# Nanobody mutations against 8-oxo-dGTP diphosphatase

The target is 8-oxo-dGTP diphosphatase from Pseudomonadota.

Target sequence: MVDHDFGGAKIALLYGGEVLVYLRDEKSGIPWPGCWDLPGGGREGDETPLACVQRETQEEFGIGVSAHQVLWQQRYAGIQPGYPPTWFMVGEITPAQIAAIRFGAEGQRWQMMPVGEFIQHPQGITHLRQRLAGYLERR

Starting nanobody, numbered sequentially along the chain: QLQLVESGGGLVQAGGSMRLSCAASRNVRLYGWGWHRQAPGKQRELVAKIQRGSIVYADSVKGRFTISRDNTKNTVYLQMNSLKVEDTAVYYCAALDASDEGPYWGQGTQVTVSS

The predicted pose of the binder on its target:
């Protein structure tokens, strides 16, 4: 039963060759300051990986992610030794949902970004770029 | 977004005691939580941490410092006894949430031990 241990979850929400991203704040004391990030974050309570992504996406963007929007998910080892595993998901976002986005207080701004631009972006969070690129290569 | 706020620092005479507190702004699962310090002209070093239920102390503080955690207040404490002038430093709270985002740091609190 300990195979449910995970530290967080992220989702690449895709539409029309673009992915939903946001620019993290430029402040000291947080990880990845000023980097392009994906919806998601750290686990709270005993939530499932999907519930984690749903909560974070609602908080950050004001939109709901339904289970049927998730196309693929994979559990990855933590990016540093001793970190718990995390989930990486790929899903679809609709034009109606994009139009409904209400960006929260965390981060500088959001955008739909061409997937190739994000994957190669020098300010994109490294492991997220690699995981999305890996998904695209396998299909 | 997790924020860490340290308190409790200040001036104390050698041989004295002081307790530092660090409050977390959210009730996220924290993989690790603890204290580092940086003395003038030195690199930041680990002082004490609680990680996955284990407690680790730097050798220089073993037997004098005690780390503890109050989950109901989302706060970690560092009880510092038998303080030495060498303990003078800025003390930083650091927390590892259980995600890949890496550690969060507080702003630091100055501890000055006078002879």
């Amino acid at each position: 039963m300990v195979d449910h241990d995970f530290g967080g979850a992220k989702i690449a929400l895709l539409y029309g060759g673009e992915v939903l991203v946001y620019l993290r704040d430029e402040k000291s004391g947080i990880p990845w300051p000023g980097c392009w990030d994906l919806p998601g974050g750290g686990r709270e309570g005993d939530e499932t990986p999907l519930a984690c992504v749903q909560r974070e996406t609602q908080e950050e963007f004001g939109i709901g992610v339904s289970a049927h929007q998730v196309l693929w998910q994979q559990r990855y080892a933590g990016i540093q030794p001793g970190y718990p595993p995390t989930w990486f998901m790929v899903g679809e976002i609709t034009p109606a949902q994009i139009a409904a986005i209400r960006f929260g207080a965390e981060g500088q701004r959001w955008q739909m970004m061409p997937v190739g631009e994000f994957i190669q972006h020098p300010q994109g969070i490294t492991h997220l770029r690699q995981r999305l690129a890996g998904y695209l290569e396998r299909r | 977004q997790l924020q860490l706020v340290e308190s409790g620092g200040g001036l104390v005479q050698a041989g004295g005691s002081m307790r530092l507190s660090c409050a977390a702004s959210r009730n996220v699962r924290l993989y690790g939580w603890g204290w580092h310090r940086q003395a003038p002209g030195k690199q930041r070093e680990l002082v004490a941490k609680i990680q996955r239920g284990s407690i680790v102390y730097a050798d220089s503080v073993k037997g004098r410092f005690t780390i503890s955690r109050d989950n109901t207040k989302n706060t970690v404490y560092l009880q510092m006894n038998s303080l030495k002038v060498e303990d003078t430093a800025v003390y930083y709270c650091a927390a590892l949430d259980a995600s890949d985002e890496g550690p969060y740091w507080g702003q630091g609190t100055q501890v000055t031990v006078s002879s």

The structures and binding effects described here, however plausible, are computed and have not been measured.

## G102I

Following G102I in CDR3, the target is predicted to be bound far more weakly than by the starting design, which remains the incumbent. Binder G102 only grazes target P31 and Y83, yet with isoleucine the complex cannot be modelled reliably. The loop may need glycine's small size or backbone freedom here.

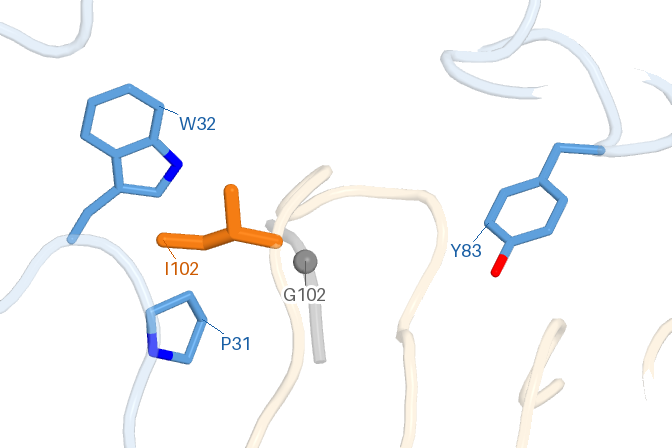
G102I is shown with target P31, W32 and Y83, with the old residue in gray, the new one in orange and the target in blue. Throughout, dashed lines are the polar contacts of just the one model drawn; the discussion ignores those that don't recur across predictions.

## S99Q

The CDR3 variant S99Q is a stronger predicted binder than the incumbent. Serine rests against target G41 alone, whereas glutamine also reaches target G8, K10 and T86 and hydrogen-bonds to the backbone of A9. Its length and terminal amide appear to suit a site that serine underfills. Binder N27 also gains a backbone hydrogen bond with target G45. S99Q is carried forward.

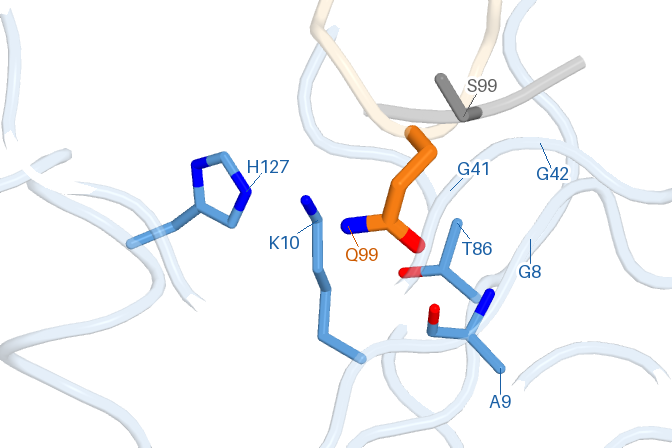
S99Q is shown with target G8, A9, K10, G41 and T86.

## Q51V and Q99A

Combining Q51V in CDR2 with Q99A probably costs affinity, according to the prediction. Binder position 51 makes no persistent target contact before or after. Alanine at 99 keeps only the contact with target G41, giving up G8, K10, T86 and the hydrogen bond to A9. This truncation is the likelier cause, although the pair alone cannot establish it. The incumbent stands.

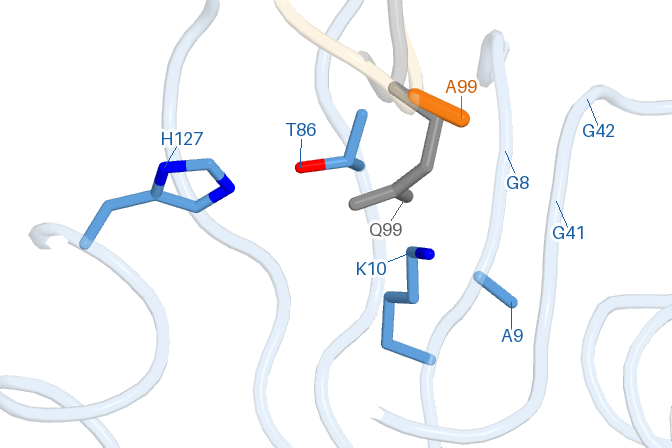
Q99A is shown with target G8, A9, K10, G41 and T86.

## Q51V

The computed effect of Q51V alone on affinity is beneficial. Valine just brushes target G82, where glutamine has no lasting contact, and binder Q99 adds a backbone-mediated hydrogen bond with target H127. These small changes do not fully explain the gain, but the result assigns the preceding loss to Q99A. Q51V joins S99Q in the incumbent.

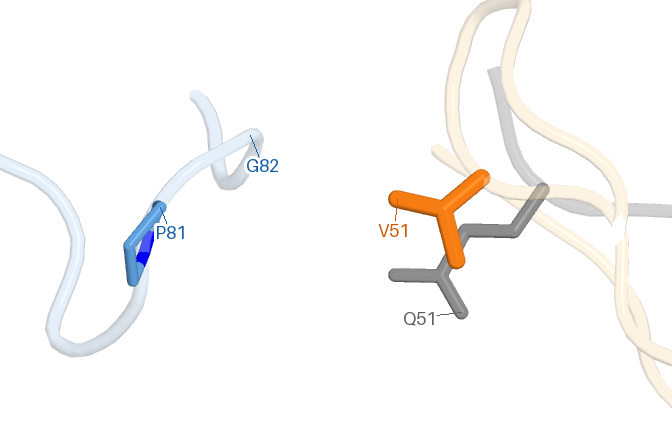
Q51V is shown with target P81 and G82.

## G32P

With G32P in CDR1, the target is expected to be bound less well than by the incumbent. Proline meets target Y83, which glycine does not engage, while binder W105 loses its packing against target G29. Proline's restricted backbone may cost more than the added contact returns. The mutation is dropped.

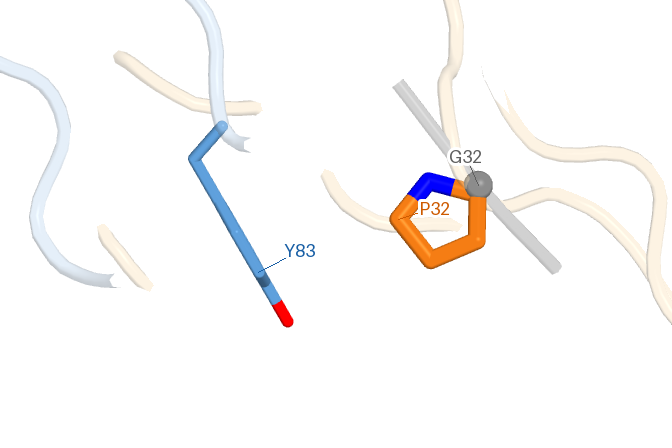
G32P is shown with target Y83.

## G32P and E101Y

The variant pairing G32P with E101Y in CDR3 is a much weaker binder in the model. Proline again meets target Y83. Tyrosine keeps glutamate's packing against target I79 and H127, but hydrogen-bonds to target R131 in place of H127. The loss exceeds that of G32P alone, suggesting that tyrosine adds its own penalty. Neither mutation is kept.

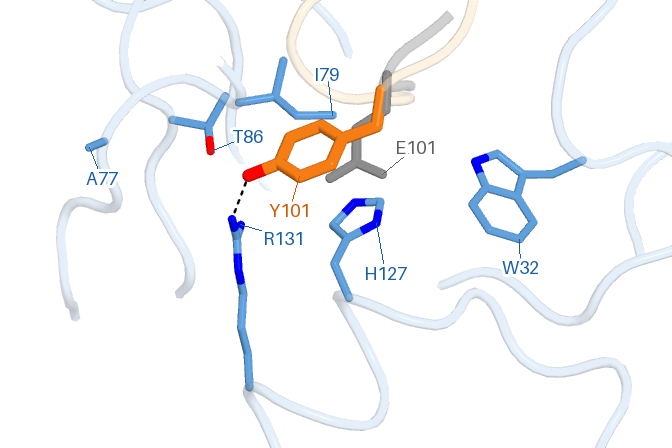
E101Y is shown with target W32, I79, H127 and R131.

## D97L and Q99A

The prediction for D97L with Q99A, both in CDR3, points to a large loss in affinity. Binder position 97 stays marginal, trading a glancing contact with target G42 for one with Y83. Alanine at 99 forfeits glutamine's close packing and hydrogen bonds, and binder D100 loses its salt bridge to target R24. The result fits the earlier cost of Q99A, but the share due to D97L is unresolved. Both are discarded.

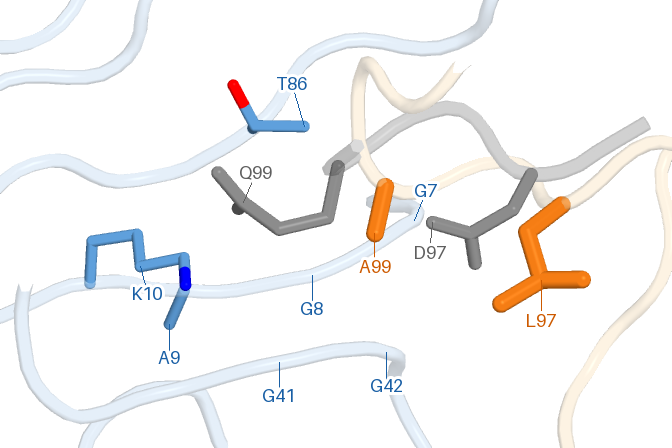
D97L and Q99A are shown with target G8, A9, K10, G41, G42 and T86.

## E101Y

The modelled effect of E101Y alone on affinity is detrimental. The ring adds target Y83 to the existing contacts with I79 and H127, and the hydrogen bond again moves from target H127 to R131. Glutamate's charge or its bond to H127 may be worth more than the extra aromatic surface. The incumbent keeps E101.

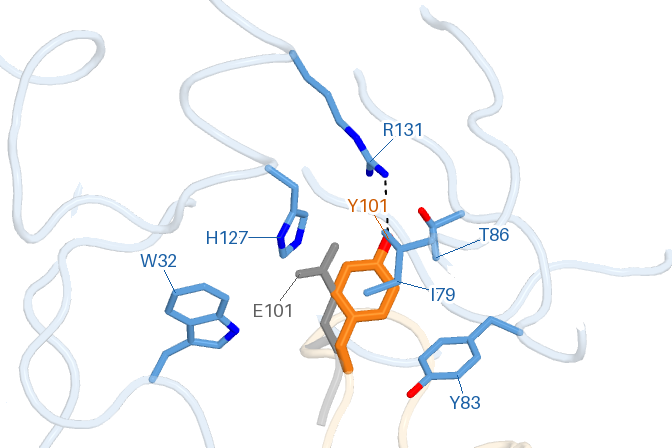
E101Y is shown with target I79, Y83, H127 and R131.

## R29G and Y31D

Following R29G and Y31D in CDR1, predicted binding falls far below the incumbent's. Glycine preserves the backbone hydrogen bond with target R43, but loses arginine's packing there, its hydrogen bond to target G45 and its salt bridge with target D46. Aspartate still touches target Y83 and P84, without tyrosine's hydrogen bond to Y83. Both the lost arginine and a charge against these largely nonpolar rings could contribute. The pair is rejected.

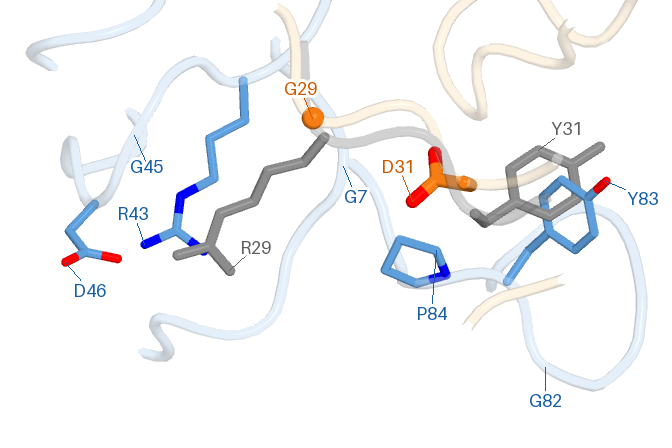
R29G and Y31D are shown with target R43, G45, D46, Y83 and P84.

## Y31I and R52V

The variant with Y31I in CDR1 and R52V in CDR2 is computed to be a stronger binder. Isoleucine gives up the hydrogen bond to target Y83 but stays against Y83 and P84. Valine keeps arginine's contact with target G82 and adds Y83. Binder R29 meanwhile loses its salt bridge to target D46, escapes the like charge of target R43 and settles against target G7 and P84.

Compact hydrophobic side chains seem to suit the target's G82–P84 loop, although this variant does not separate the two mutations. Both enter the incumbent.

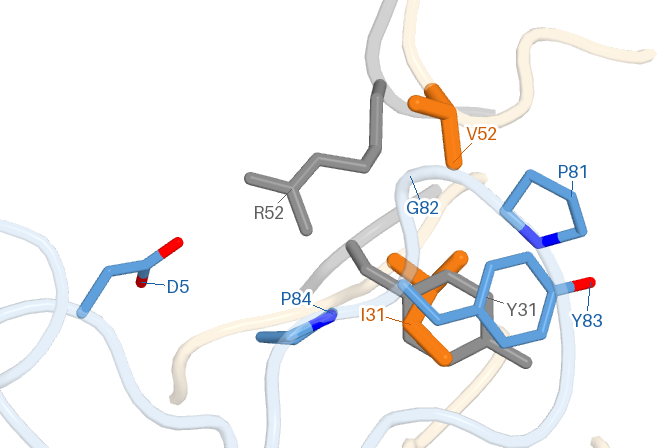
Y31I and R52V are shown with target G82, Y83 and P84.

## G32P alongside I31 and V52

On the updated incumbent, the likely result of G32P is a large drop in predicted affinity. Proline gains contact with target Y83, but binder I31 and V51 both lose theirs. It appears to displace useful packing, which may explain why it costs more here than as a single mutation earlier. G32 stays.

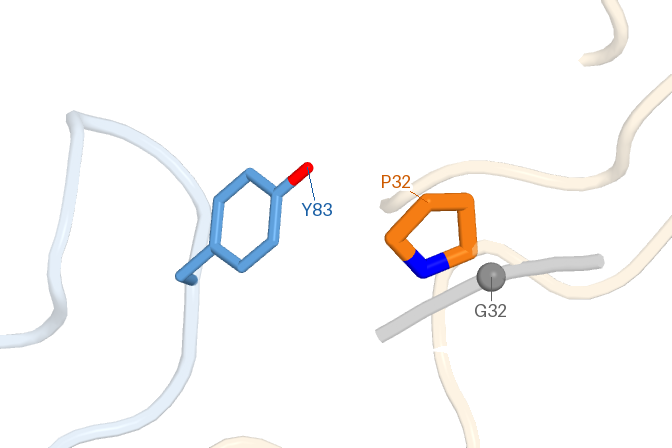
G32P is shown with target Y83.

## I31F

The expected effect of I31F on affinity is unfavorable. Phenylalanine retains contact with target P84 but loses Y83. Binder V52 also leaves target G82, and binder R29 swings from target G7 and P84 back toward D46. The larger ring apparently fits this cluster less well, and I31 is retained.

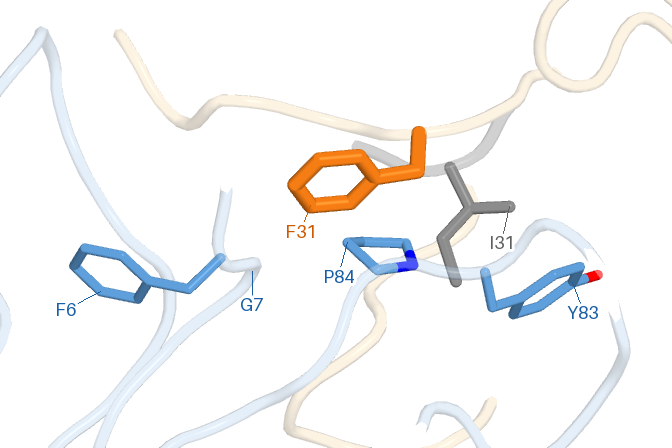
I31F is shown with target F6, G7, Y83 and P84.

## V52R

After the reversion V52R, the target is predicted to be bound much less well. Arginine touches target G82 and hydrogen-bonds to its backbone, but lacks valine's contact with Y83. Binder R29 also withdraws from target G7 and P84. This isolates valine as an important contributor when I31 is present, probably through nonpolar packing that the new hydrogen bond cannot replace. V52 stays.

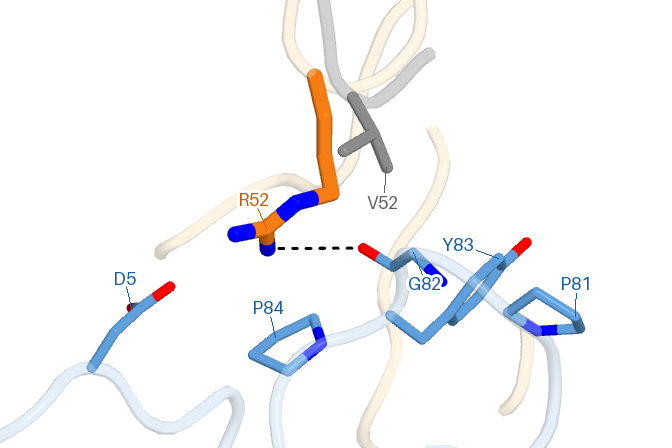
V52R is shown with target P81, G82, Y83 and P84.

## L96D

The CDR3 variant L96D is a weaker modelled binder than the incumbent. Aspartate keeps leucine's contact with target Y83 and adds a hydrogen bond to it, but binder V51 loses touch with that ring. The cost of removing water from a carboxylate plausibly outweighs the added bond. The mutation is not adopted.

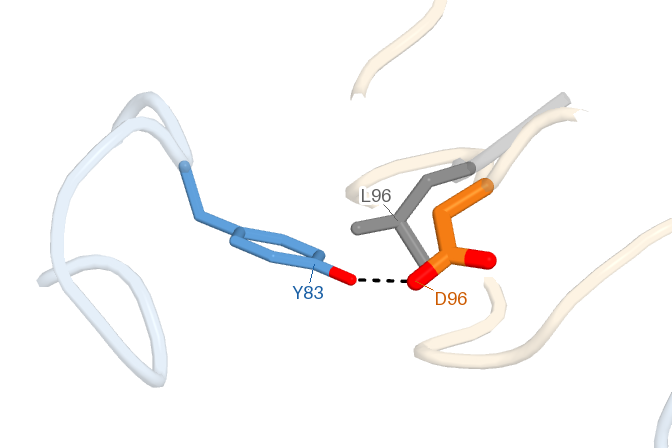
L96D is shown with target Y83.

## D100G

For D100G in CDR3, the calculation indicates a large loss in affinity. Aspartate forms a salt bridge with target R24, lies against P31 and makes a backbone-mediated hydrogen bond with W32. Glycine loses all of these and merely skims target I79. Relief from the nearby negative charge of target D37 seems not to compensate, and glycine may also loosen the loop. D100 is retained.

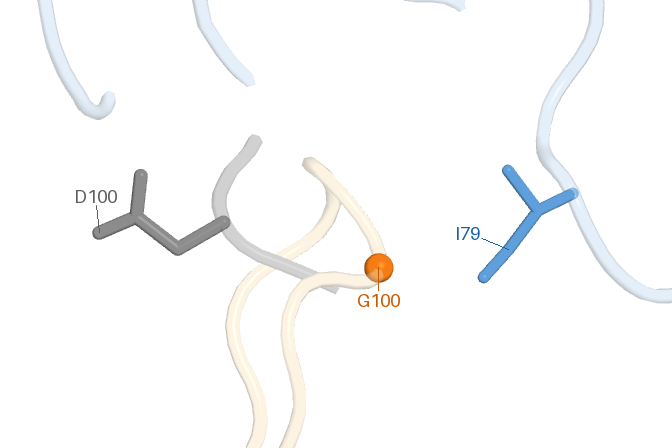
D100G is shown with target I79, with the old binder laid onto the new pose.

## I31L

The predicted effect of I31L on affinity is strongly detrimental. Leucine touches target Y83 and P84 as isoleucine does, so its own contacts do not explain the loss. Nearby, binder V51 parts from target Y83, and binder R29 from target G7 and P84. Together with I31F, this suggests that isoleucine's β-branched shape supports its neighbors in a way that hydrophobicity alone does not. The incumbent is unchanged.

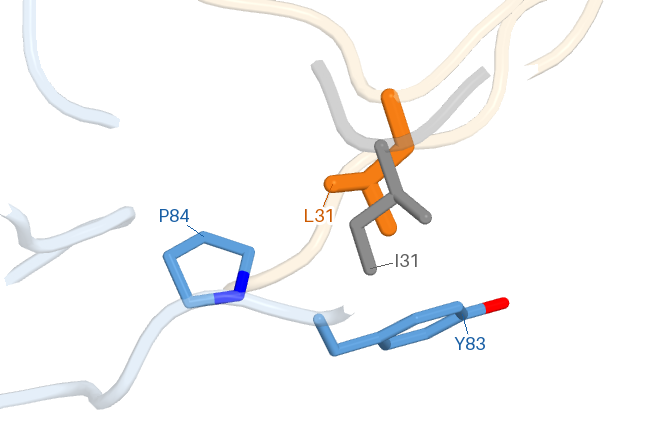
I31L is shown with target Y83 and P84.

## Y104P

Following Y104P in CDR3, binding is expected to be far weaker. Tyrosine lies against target I30 and P31, whereas the proline variant yields no dependable binding pose. Loss of the aromatic surface, distortion of the backbone or both may be responsible. Y104 stays.

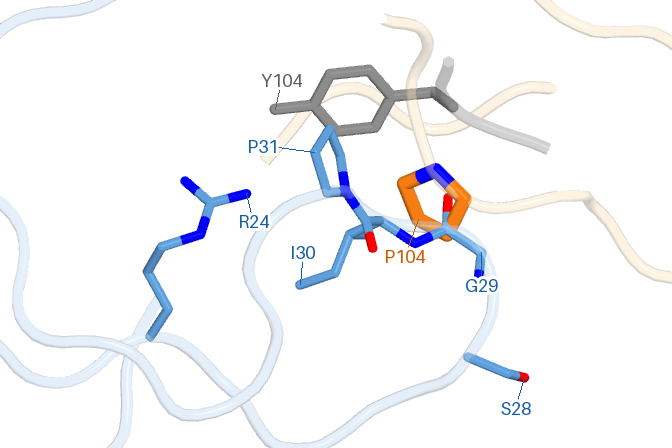
Y104P is shown with target R24, G29, I30 and P31, with the variant laid onto the earlier design's pose.

## G32P and L96F

The variant combining G32P and L96F is a far weaker predicted binder. Proline meets target Y83, and phenylalanine adds target I79 to leucine's contact with Y83. In CDR1, however, binder R26 loses its packing against target E44, binder N27 its hydrogen bond with target G45, and binder R29 its contact with target P84. G32P alone already causes a large loss, so the effect of L96F remains unknown. Neither is kept.

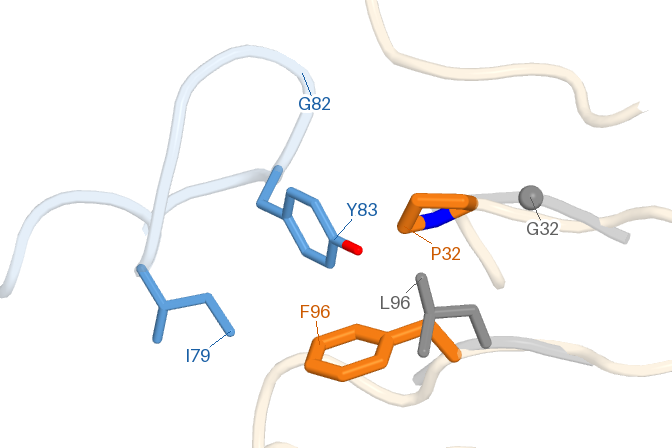
G32P and L96F are shown with target I79, G82 and Y83.

## Final design: Y31I, Q51V, R52V and S99Q

The best design carries these four mutations. It is predicted to bind far better than the starting nanobody, and its interface is modelled with confidence.

Final sequence: QLQLVESGGGLVQAGGSMRLSCAASRNVRLIGWGWHRQAPGKQRELVAKIVVGSIVYADSVKGRFTISRDNTKNTVYLQMNSLKVEDTAVYYCAALDAQDEGPYWGQGTQVTVSS

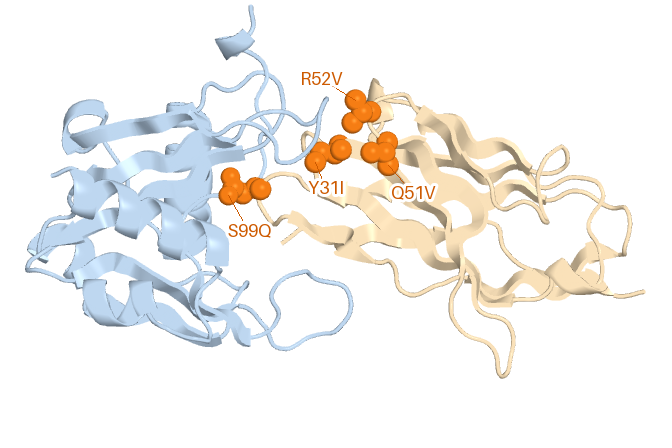
The final complex is shown with the target in pale blue, the binder in pale orange and the side chains that differ from the start as orange spheres.

## What the predictions favor

In CDR3, the predictions favor polar side chains with specific partners. Binder Q99 reaches the backbone of target A9, binder D100 pairs with target R24, and binder E101 hydrogen-bonds to target H127. Around the target's G82–P84 loop they favor aliphatic side chains, with binder I31, V51, V52 and L96 all meeting target Y83. Shape matters at binder position 31, where neither leucine nor phenylalanine matches isoleucine.

The modelled interface also includes binder Y104 against target I30 and P31, and salt bridges from binder R26 to target E44 and E59 and from binder R29 to target D5, although no variant isolates either arginine.

In the binder, the predictions disfavor proline at 32 or 104, isoleucine in place of G102, truncation at 99 or 100, tyrosine at 101, arginine at 52 and aspartate at 96. An added contact or hydrogen bond tends not to improve predicted binding when it disturbs the nonpolar packing around target Y83.